Student: The target is S-adenosylmethionine tRNA ribosyltransferase from Arthrobacter, with this sequence: MPDHPSESELRAEILRIAEQRGPEKTLCPSDAARSIDGGTWRDLMPAARRLAFDLAAEGRVEVTQHGEGVDRDARGPIRIRWVGPPGSA

The binder is a nanobody that starts as: QWQLVESGGGLVQAGGSLRLSCTASGFSVSTNNVGWYRQTAGNEREWVAFIYLGGNIVYADSVEGRFTISRDNAKNTVYLQMNSLKPEDTAVYYCAANLRVSRRGPYETYWGQGTPVTVSS

Backbone model:
């Protein structure tokens, strides 16, 4: 369920950056948070992390640590990788 | 061993219909991202339709409204129903899946052999 407006924007931004970087590169949650709100982006970090795992459960991204897939119980920094169809139409 | 085997391609008149099938073995179509790509002569493969692990379906703009992707989990098969076919839909159609080779590795895209579709005017 939604989708607090800022969470909706954050979810969309995670997807946008992940797709832009492609399946060969990753982003961290702070990349999306800073893109939305440069001044208070740290407040968005818990939501960004949660949304990353939500998107992974949907098959849209992969969440990794040290290149290996992890689940929500993982501790420490995560990376996010695009899993969707490669390239543009 | 993981396999994707396409069938159902052929020659069809413009305005006609074809149904492509892709049967997977070694993994489940219900727990992986699966879909279809196509490749025309002289071009890179382009995605056509995809079912994400969570059930979301996406279509390329050029086929939306004309093509329908579906799956039959009991048969471990993904279908592409292609209606209102146009000559520009002529291509080799590939079934594809996003699979993880090992728990430690990233997801990779695996391809079937391809099934040719020719749409004549």
């Amino acid at each position: 369920m939604p989708d607090h407006p800022s969470e909706s924007e954050l979810r969309a931004e995670i997807l946008r950056i992940a797709e832009q970087r492609g399946p060969e590169k990753t982003l961290c949650p702070s990349d999306a948070a800073r893109s939305i709100d440069g001044g208070t982006w740290r407040d968005l970090m818990p939501a960004a992390r949660r949304l990353a795992f939500d998107l992974a459960a949907e098959g849209r991204v992969e969440v990794t640590q040290h290149g290996e897939g992890v689940d929500r119980d993982a501790r420490g920094p995560i990376r996010i990788r695009w899993v969707g169809p490669p390239g543009s139409a | 061993q993981w396999q994707l085997v396409e069938s159902g391609g052929g020659l069809v008149q413009a305005g006609g219909s074809l149904r492509l099938s892709c049967t997977a073995s070694g993994f489940s179509v219900s727990t992986n991202n699966v879909g279809w790509y196509r490749q025309t002569a002289g071009n890179e493969r382009e995605w056509v339709a995809f079912i994400y692990l969570g059930g979301n379906i996406v279509y390329a703009d050029s086929v939306e409204g004309r093509f329908t992707i579906s799956r039959d989990n009991a048969k471990n098969t993904v279908y592409l129903q292609m209606n209102s076919l146009k000559p520009e839909d002529t291509a080799v159609y590939y079934c594809a899946a996003n699979l993880r080779v090992s728990r430690r590795g990233p997801y990779e895209t695996y391809w079937g052999q391809g099934t040719p579709v020719t749409v004549s005017s």

Which site are we looking at?

Tutor: It spans the target's helix residues Ala56 to Glu58, strand residues Glu62, Thr64 and Arg81, and loops around Arg60, Glu68 and Val83 to Ser88. Numbering runs sequentially along each chain, without an antibody scheme. All structures and outcomes here are computational predictions about the interface, not measurements.

Student: What does p.Asn98Tyr/p.Pro106Trp do in the binder's CDR3 loop?

Tutor: Predicted affinity is essentially unchanged. The binder cannot be placed reliably with or without these aromatic rings, so the start remains the working design.

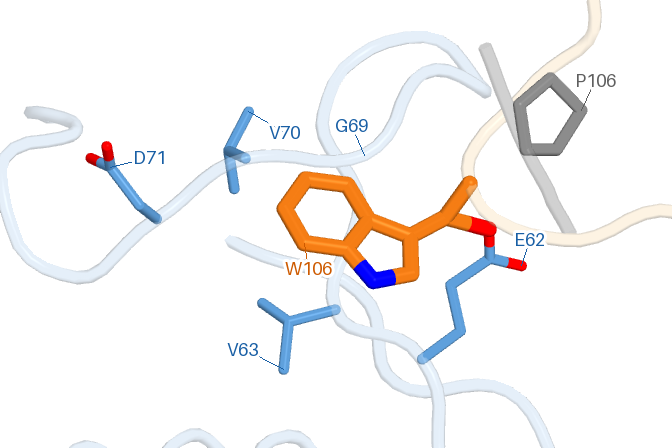
The mutation p.Pro106Trp (old side chain gray, new orange) near target Glu62 and Val70 (blue), with the old binder laid onto the new pose. Here and below, any dashes link polar atoms that lie close in one sampled model; the description keeps to bonds found in a majority of the models.

Student: And p.Asn33Ser/p.Pro106Asn, in CDR1 and CDR3?

Tutor: The calculation disfavors it. With no dependable pose, contacts cannot say why.

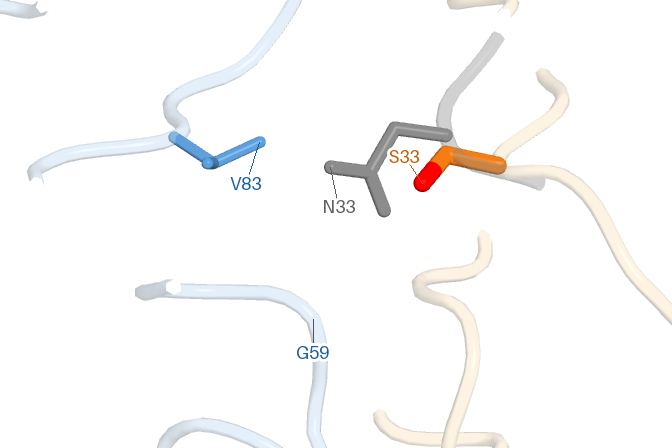
The mutation p.Asn33Ser with target Gly59 and Val83.

Student: What about p.Tyr52Arg/p.Asn98Gln/p.Arg100Gln, across CDR2 and CDR3?

Tutor: It underperforms the start in silico. Its placement is again too uncertain to interpret.

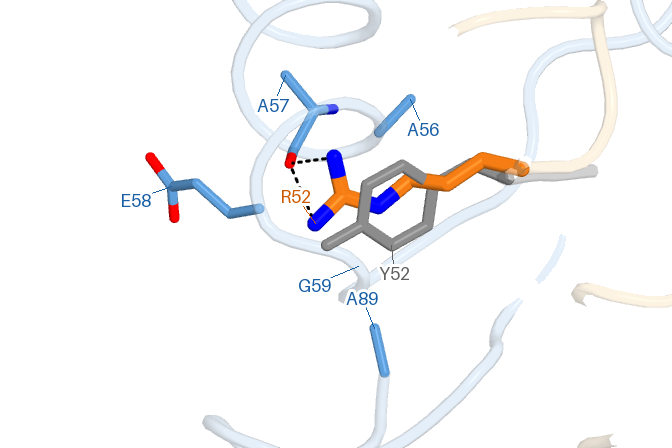
The mutation p.Tyr52Arg near target Ala56 to Gly59, with the old binder laid onto the new pose.

Student: How does p.Gly54Asn/p.Asn56Asp fare in CDR2?

Tutor: Predicted affinity increases, and this becomes the working design. A credible pose emerges: Asn54 rests against target Glu58, and Asp56 forms a salt bridge with target Arg60. That attraction plausibly outweighs having Asp56 near the similarly negative Glu58.

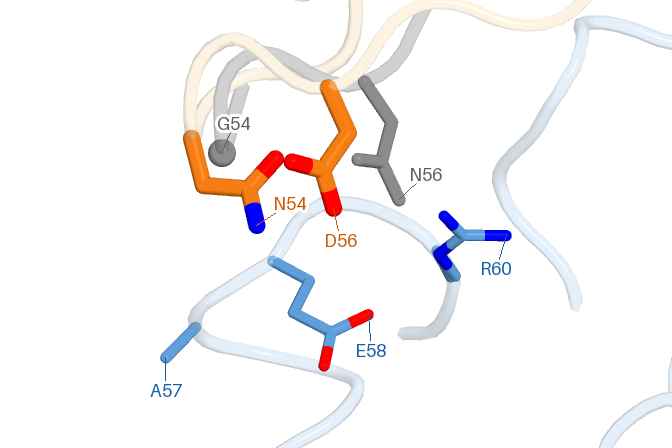
The mutations p.Gly54Asn/p.Asn56Asp with target Ala57, Glu58 and Arg60.

Student: And p.Val34Ser/p.Leu53Lys, in CDR1 and CDR2?

Tutor: The calculation favors the pair, and both are kept. Position 34 makes no lasting contact either way. Leu53 touched target Gly59 and shared a backbone hydrogen bond with Glu58; Lys53 instead lies along target Ala57 to Gly59, where positive charge may suit the acidic helix end. Binder Tyr37 releases the target's Pro86 loop while Trp47 and Tyr52 form hydrogen bonds to it, so the cause may be broader.

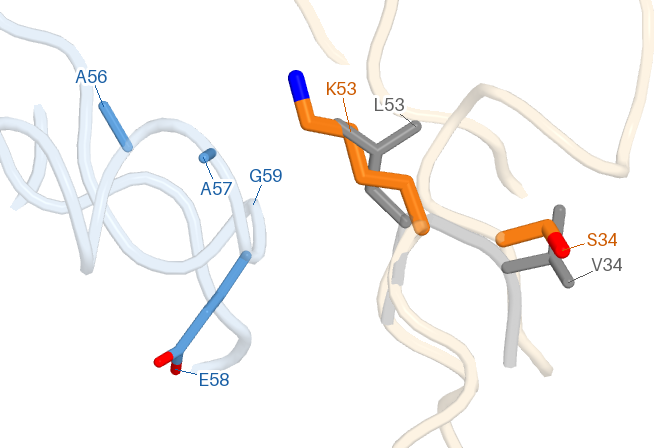
The mutations p.Val34Ser/p.Leu53Lys with target Ala56 to Gly59.

Student: What follows from p.Tyr52Phe/p.Arg104Gly, in CDR2 and CDR3?

Tutor: Predicted affinity decreases. Phe52 still meets target Arg60 and Pro85 but lacks the hydroxyl that bonded to Ser88. Gly104 exchanges a salt bridge with target Glu68 for a backbone bond to Gly69. Either loss could matter.

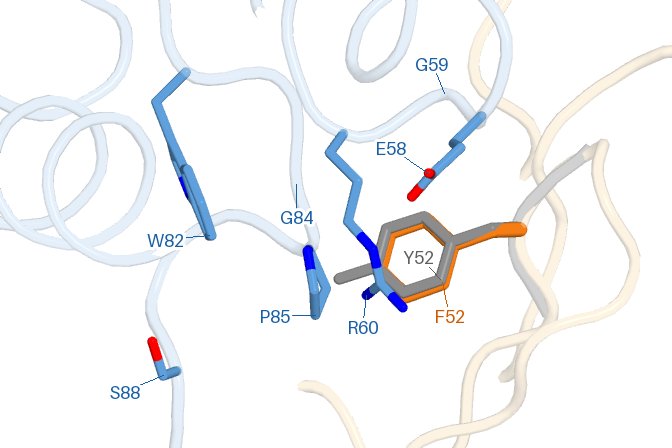
The mutation p.Tyr52Phe with target Arg60, Pro85 and Ser88.

Student: And p.Phe50Trp/p.Arg100Leu, in the same loops?

Tutor: It performs about equally in silico and is not kept. The larger ring reaches target Pro86 as well as Pro85, while Leu100 gives up the salt bridge to target Glu62, and binder Trp47 and Tyr52 lose hydrogen bonds. Gains and losses may cancel.

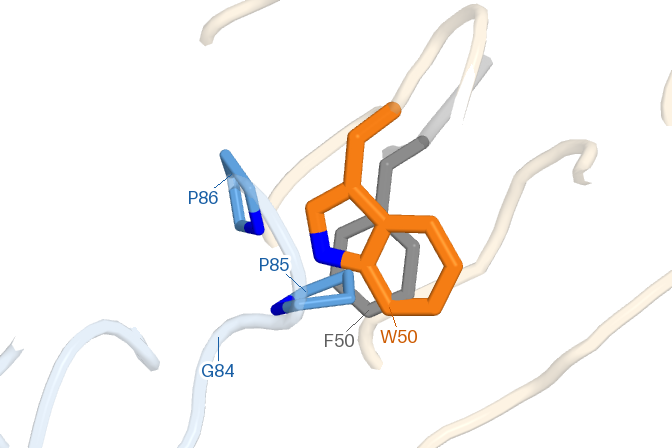
The mutation p.Phe50Trp with target Gly84 to Pro86.

Student: What about p.Asn54Gly/p.Asp56Asn/p.Asn98Gln?

Tutor: It is disfavored by the calculation. Gln98 adds hydrogen bonds to the target backbone at Val83 and Gly84, and Gly54 retains the backbone bond to target Glu58. Neutral Asn56, however, loses the salt bridge to target Arg60, a likely cost.

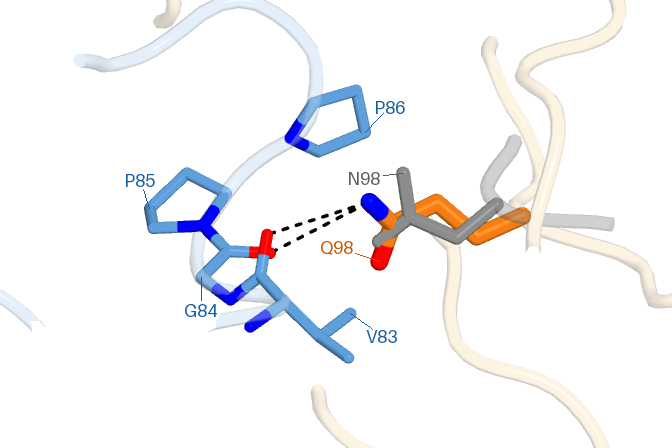
The mutation p.Asn98Gln with target Val83 to Pro86.

Student: How does p.Phe50Glu/p.Asn54Tyr/p.Arg103Met do?

Tutor: Predicted affinity decreases sharply, and no reliable pose remains. Glu50 puts a charge where a ring lay against target Pro85, and Tyr54 may crowd target Glu58. Arg103 only grazed target Gly69, but the three effects cannot be separated.

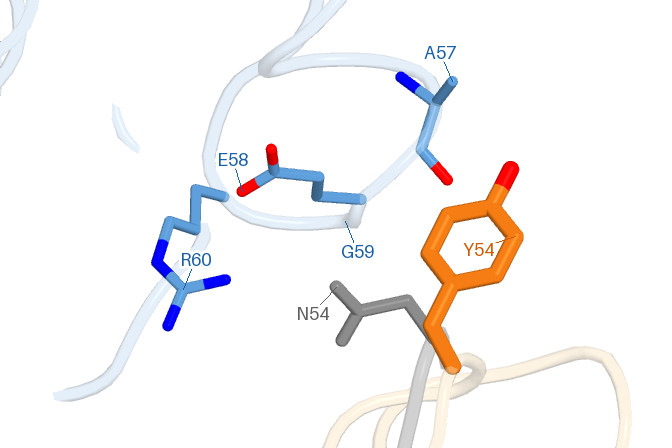
The mutation p.Asn54Tyr near target Glu58 and Arg60, with the variant laid onto the earlier pose.

Student: And p.Asn33Arg/p.Lys53Ser?

Tutor: It greatly underperforms in silico, with no trustworthy placement. Asn33 hydrogen-bonded to the backbone of target Gly59, where arginine may be too long. Serine is probably too short to cover target Ala57 to Gly59 as lysine did.

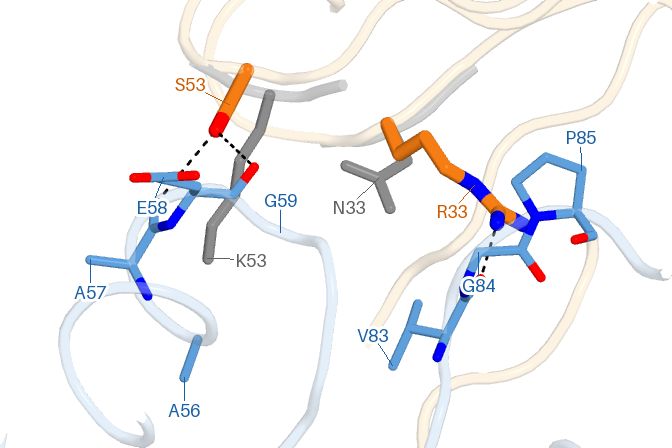
The mutations p.Asn33Arg/p.Lys53Ser with target Ala56 to Gly59 and Val83.

Student: What does p.Ile57Thr/p.Asn98Gln/p.Gly105Ser do, across CDR2 and CDR3?

Tutor: It outperforms the working design in silico and replaces it. The longer Gln98 keeps touching target Val83 and adds a hydrogen bond to its backbone. Position 57 still lacks steady contact, and 105 only brushes target Glu62. Elsewhere, binder Arg103 pairs with target Asp71 and binder Val58 meets target Ser88, so no single mutation can be credited.

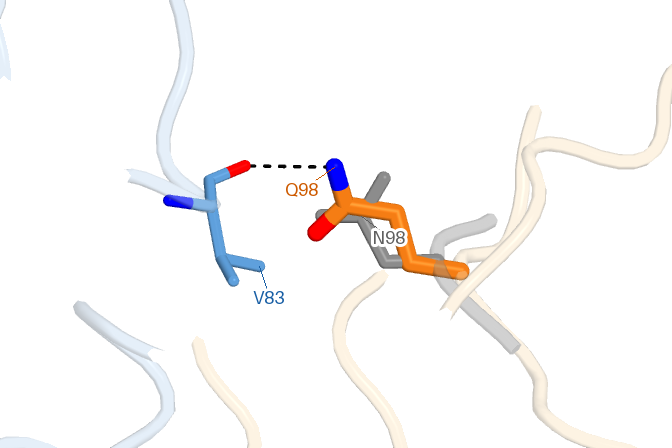
The mutation p.Asn98Gln with target Val83.

Student: And p.Asn54Gly/p.Arg103Pro?

Tutor: Predicted affinity holds about level, and the working design stays. Gly54 meets target Glu58 through a backbone bond instead of packing, and Pro103 loses the bridge to target Asp71. Neither replaced side chain seems essential here.

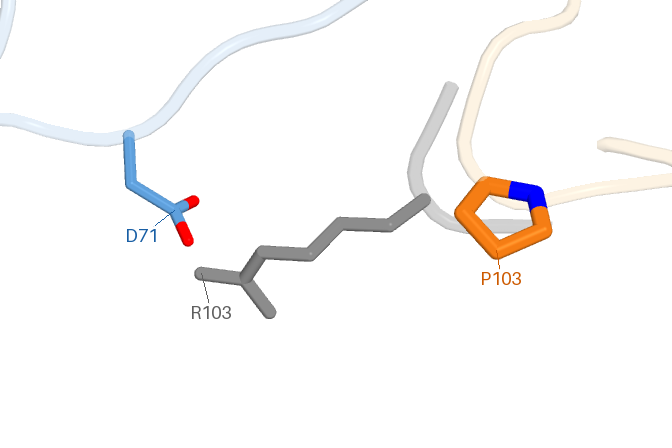
The mutation p.Arg103Pro with target Asp71.

Student: What about p.Asn33Ser/p.Tyr52Lys?

Tutor: The calculation strongly disfavors it, and the pose becomes uncertain. Tyr52 lay across target Gly59, Arg60, Gly84 and Pro85 and bonded to Ser88. Lysine lacks that flat surface and may repel Arg60, while Ser33 may fall short of the target backbone.

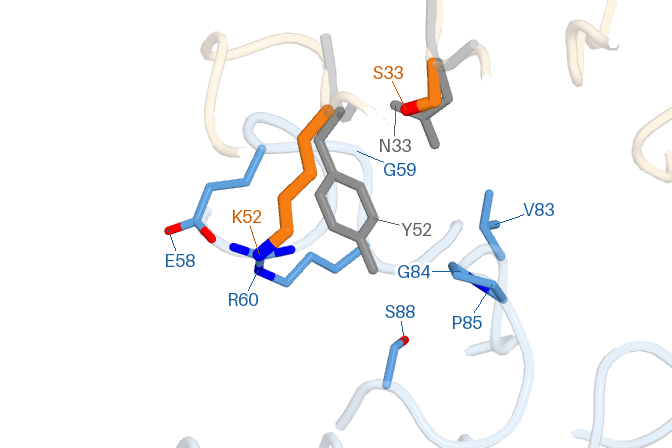
The mutations p.Asn33Ser/p.Tyr52Lys near target Gly59, Arg60 and Pro85, with the variant laid onto the earlier pose.

Student: How does p.Gln98Gly/p.Arg104Thr fare?

Tutor: Predicted affinity increases, and both mutations carry forward. Their own contacts do not explain it: Gly98 leaves target Val83, and Thr104 touches target Glu68 without arginine's salt bridge or backbone bond to Gly69. But binder Asn33 now bonds to the Val83 backbone, Phe50 reaches target Gly84, and Arg103 moves from target Asp71 to Glu68. Smaller residues may let their neighbors settle closer.

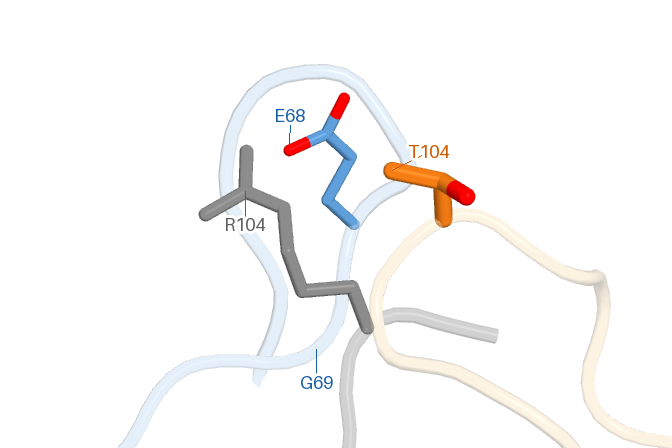
The mutation p.Arg104Thr with target Glu68 and Gly69.

Student: And p.Asn33Tyr/p.Arg100Asn/p.Tyr107Met?

Tutor: It underperforms by a wide margin in silico and cannot be placed reliably. Asn33 bonded to target Gly59 and Val83, Arg100 paired with target Glu62, and Tyr107 covered target Glu62, Arg81 and Val83. Losing any of these could contribute.

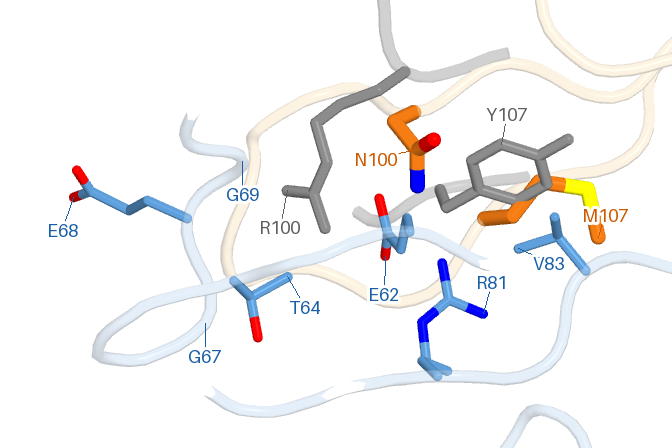
The mutations p.Arg100Asn/p.Tyr107Met near target Glu62, Arg81 and Val83, with the variant laid onto the earlier pose.

Student: What follows from p.Lys53Val/p.Arg100Ser/p.Arg103Glu?

Tutor: Predicted affinity decreases steeply. Val53 touches only target Gly59, whereas Lys53 also covered Ala57 and Glu58 and bonded to the Ala56 backbone. Ser100 and Glu103 lose the salt bridges to target Glu62 and Glu68. Removing three positive charges and adding a negative one probably suits these acidic patches poorly.

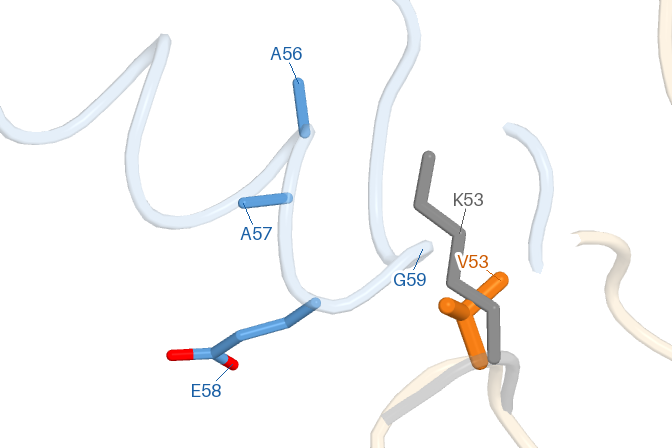
The mutation p.Lys53Val with target Ala56 to Gly59.

Student: And p.Asp56Tyr/p.Arg100Asn?

Tutor: It is heavily disfavored by the calculation, leaving no dependable pose. The charged partners of target Arg60 and Glu62 disappear together, which is a plausible cause.

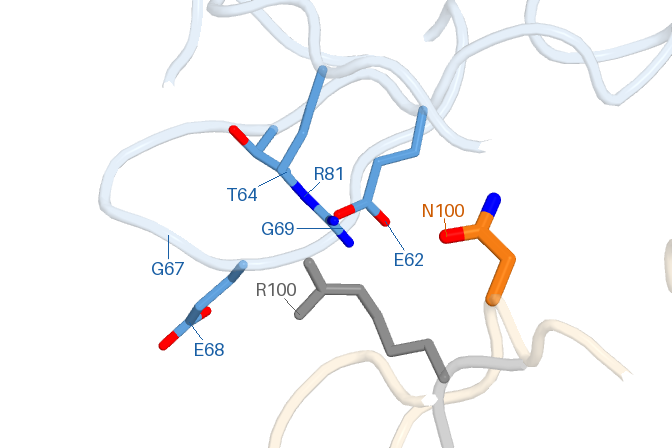
The mutation p.Arg100Asn near target Glu62, Gly67 and Arg81, with the variant laid onto the earlier pose.

Student: What about p.Asn54Trp/p.Tyr107Leu?

Tutor: Predicted affinity decreases greatly, and placement is again uncertain. Tryptophan may be too bulky beside target Glu58, where asparagine and glycine both fit. Leucine may cover target Glu62, Arg81 and Val83 less well than tyrosine's ring.

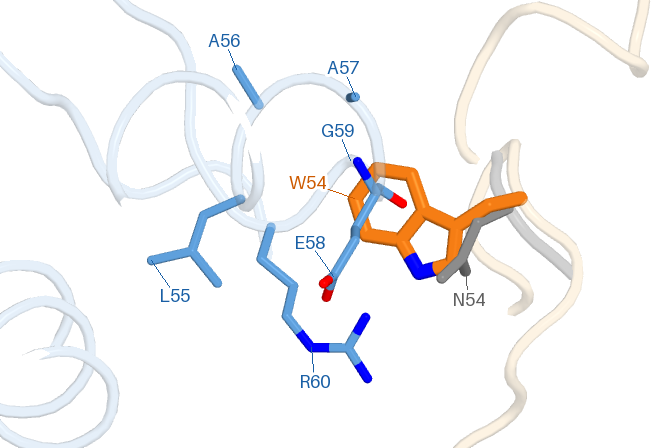
The mutation p.Asn54Trp near target Ala57 to Arg60, with the variant laid onto the earlier pose.

Student: And p.Arg100Tyr/p.Tyr107Trp?

Tutor: It substantially underperforms in silico. Tyr100 only grazes target Glu62, losing the salt bridge and the bond to the target's Gly67 backbone. Trp107 keeps none of tyrosine's contacts, suggesting that an aromatic ring alone is insufficient. Binder Arg103 also loses its bridge to target Glu68.

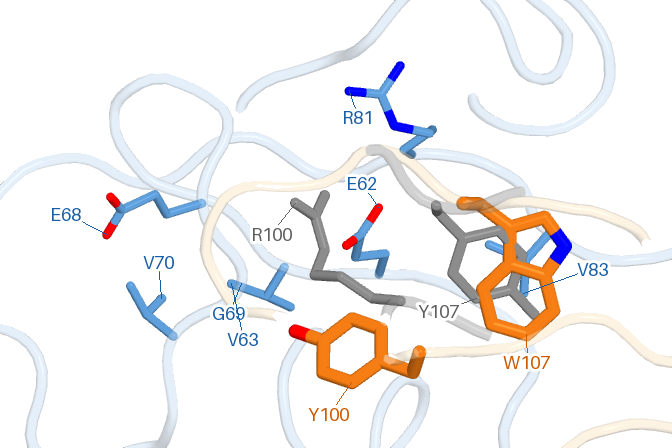
The mutations p.Arg100Tyr/p.Tyr107Trp with target Glu62, Glu68, Arg81 and Val83.

Student: Which design comes out best overall?

Tutor: The one completed by p.Gln98Gly/p.Arg104Thr. It far outperforms the start in silico, though its interface is predicted with only moderate confidence. Relative to the start it carries p.Val34Ser/p.Leu53Lys/p.Gly54Asn/p.Asn56Asp/p.Ile57Thr/p.Asn98Gly/p.Arg104Thr/p.Gly105Ser.

Its sequence is: QWQLVESGGGLVQAGGSLRLSCTASGFSVSTNNSGWYRQTAGNEREWVAFIYKNGDTVYADSVEGRFTISRDNAKNTVYLQMNSLKPEDTAVYYCAAGLRVSRTSPYETYWGQGTPVTVSS

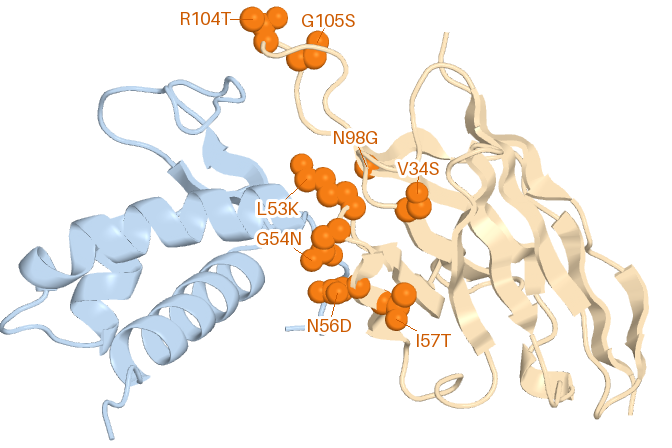
The whole final complex, target pale blue and binder pale orange, with side chains that differ from the start as orange spheres.

Student: So what does this target want from a binder?

Tutor: The predictions favor charges matched locally: Asp56 opposite target Arg60, Lys53 along the helix end at target Glu58, and Arg100 and Arg103 opposite target Glu62 and Glu68. They favor aromatic surfaces, with binder Trp47, Phe50 and Tyr52 around target Pro85, and Tyr107 across target Glu62, Arg81 and Val83. Compact Asn33 and Asn54 supply hydrogen bonds to the target backbone.

They disfavor designs with bulk at binder positions 33 or 54, charges replacing the rings at 50 or 52, substitutes for Tyr107, or several salt bridges removed together. Each of the two arginines is replaced once at little net cost, so not every bridge appears indispensable. Because the mutations always come in groups, each position's preference remains an inference.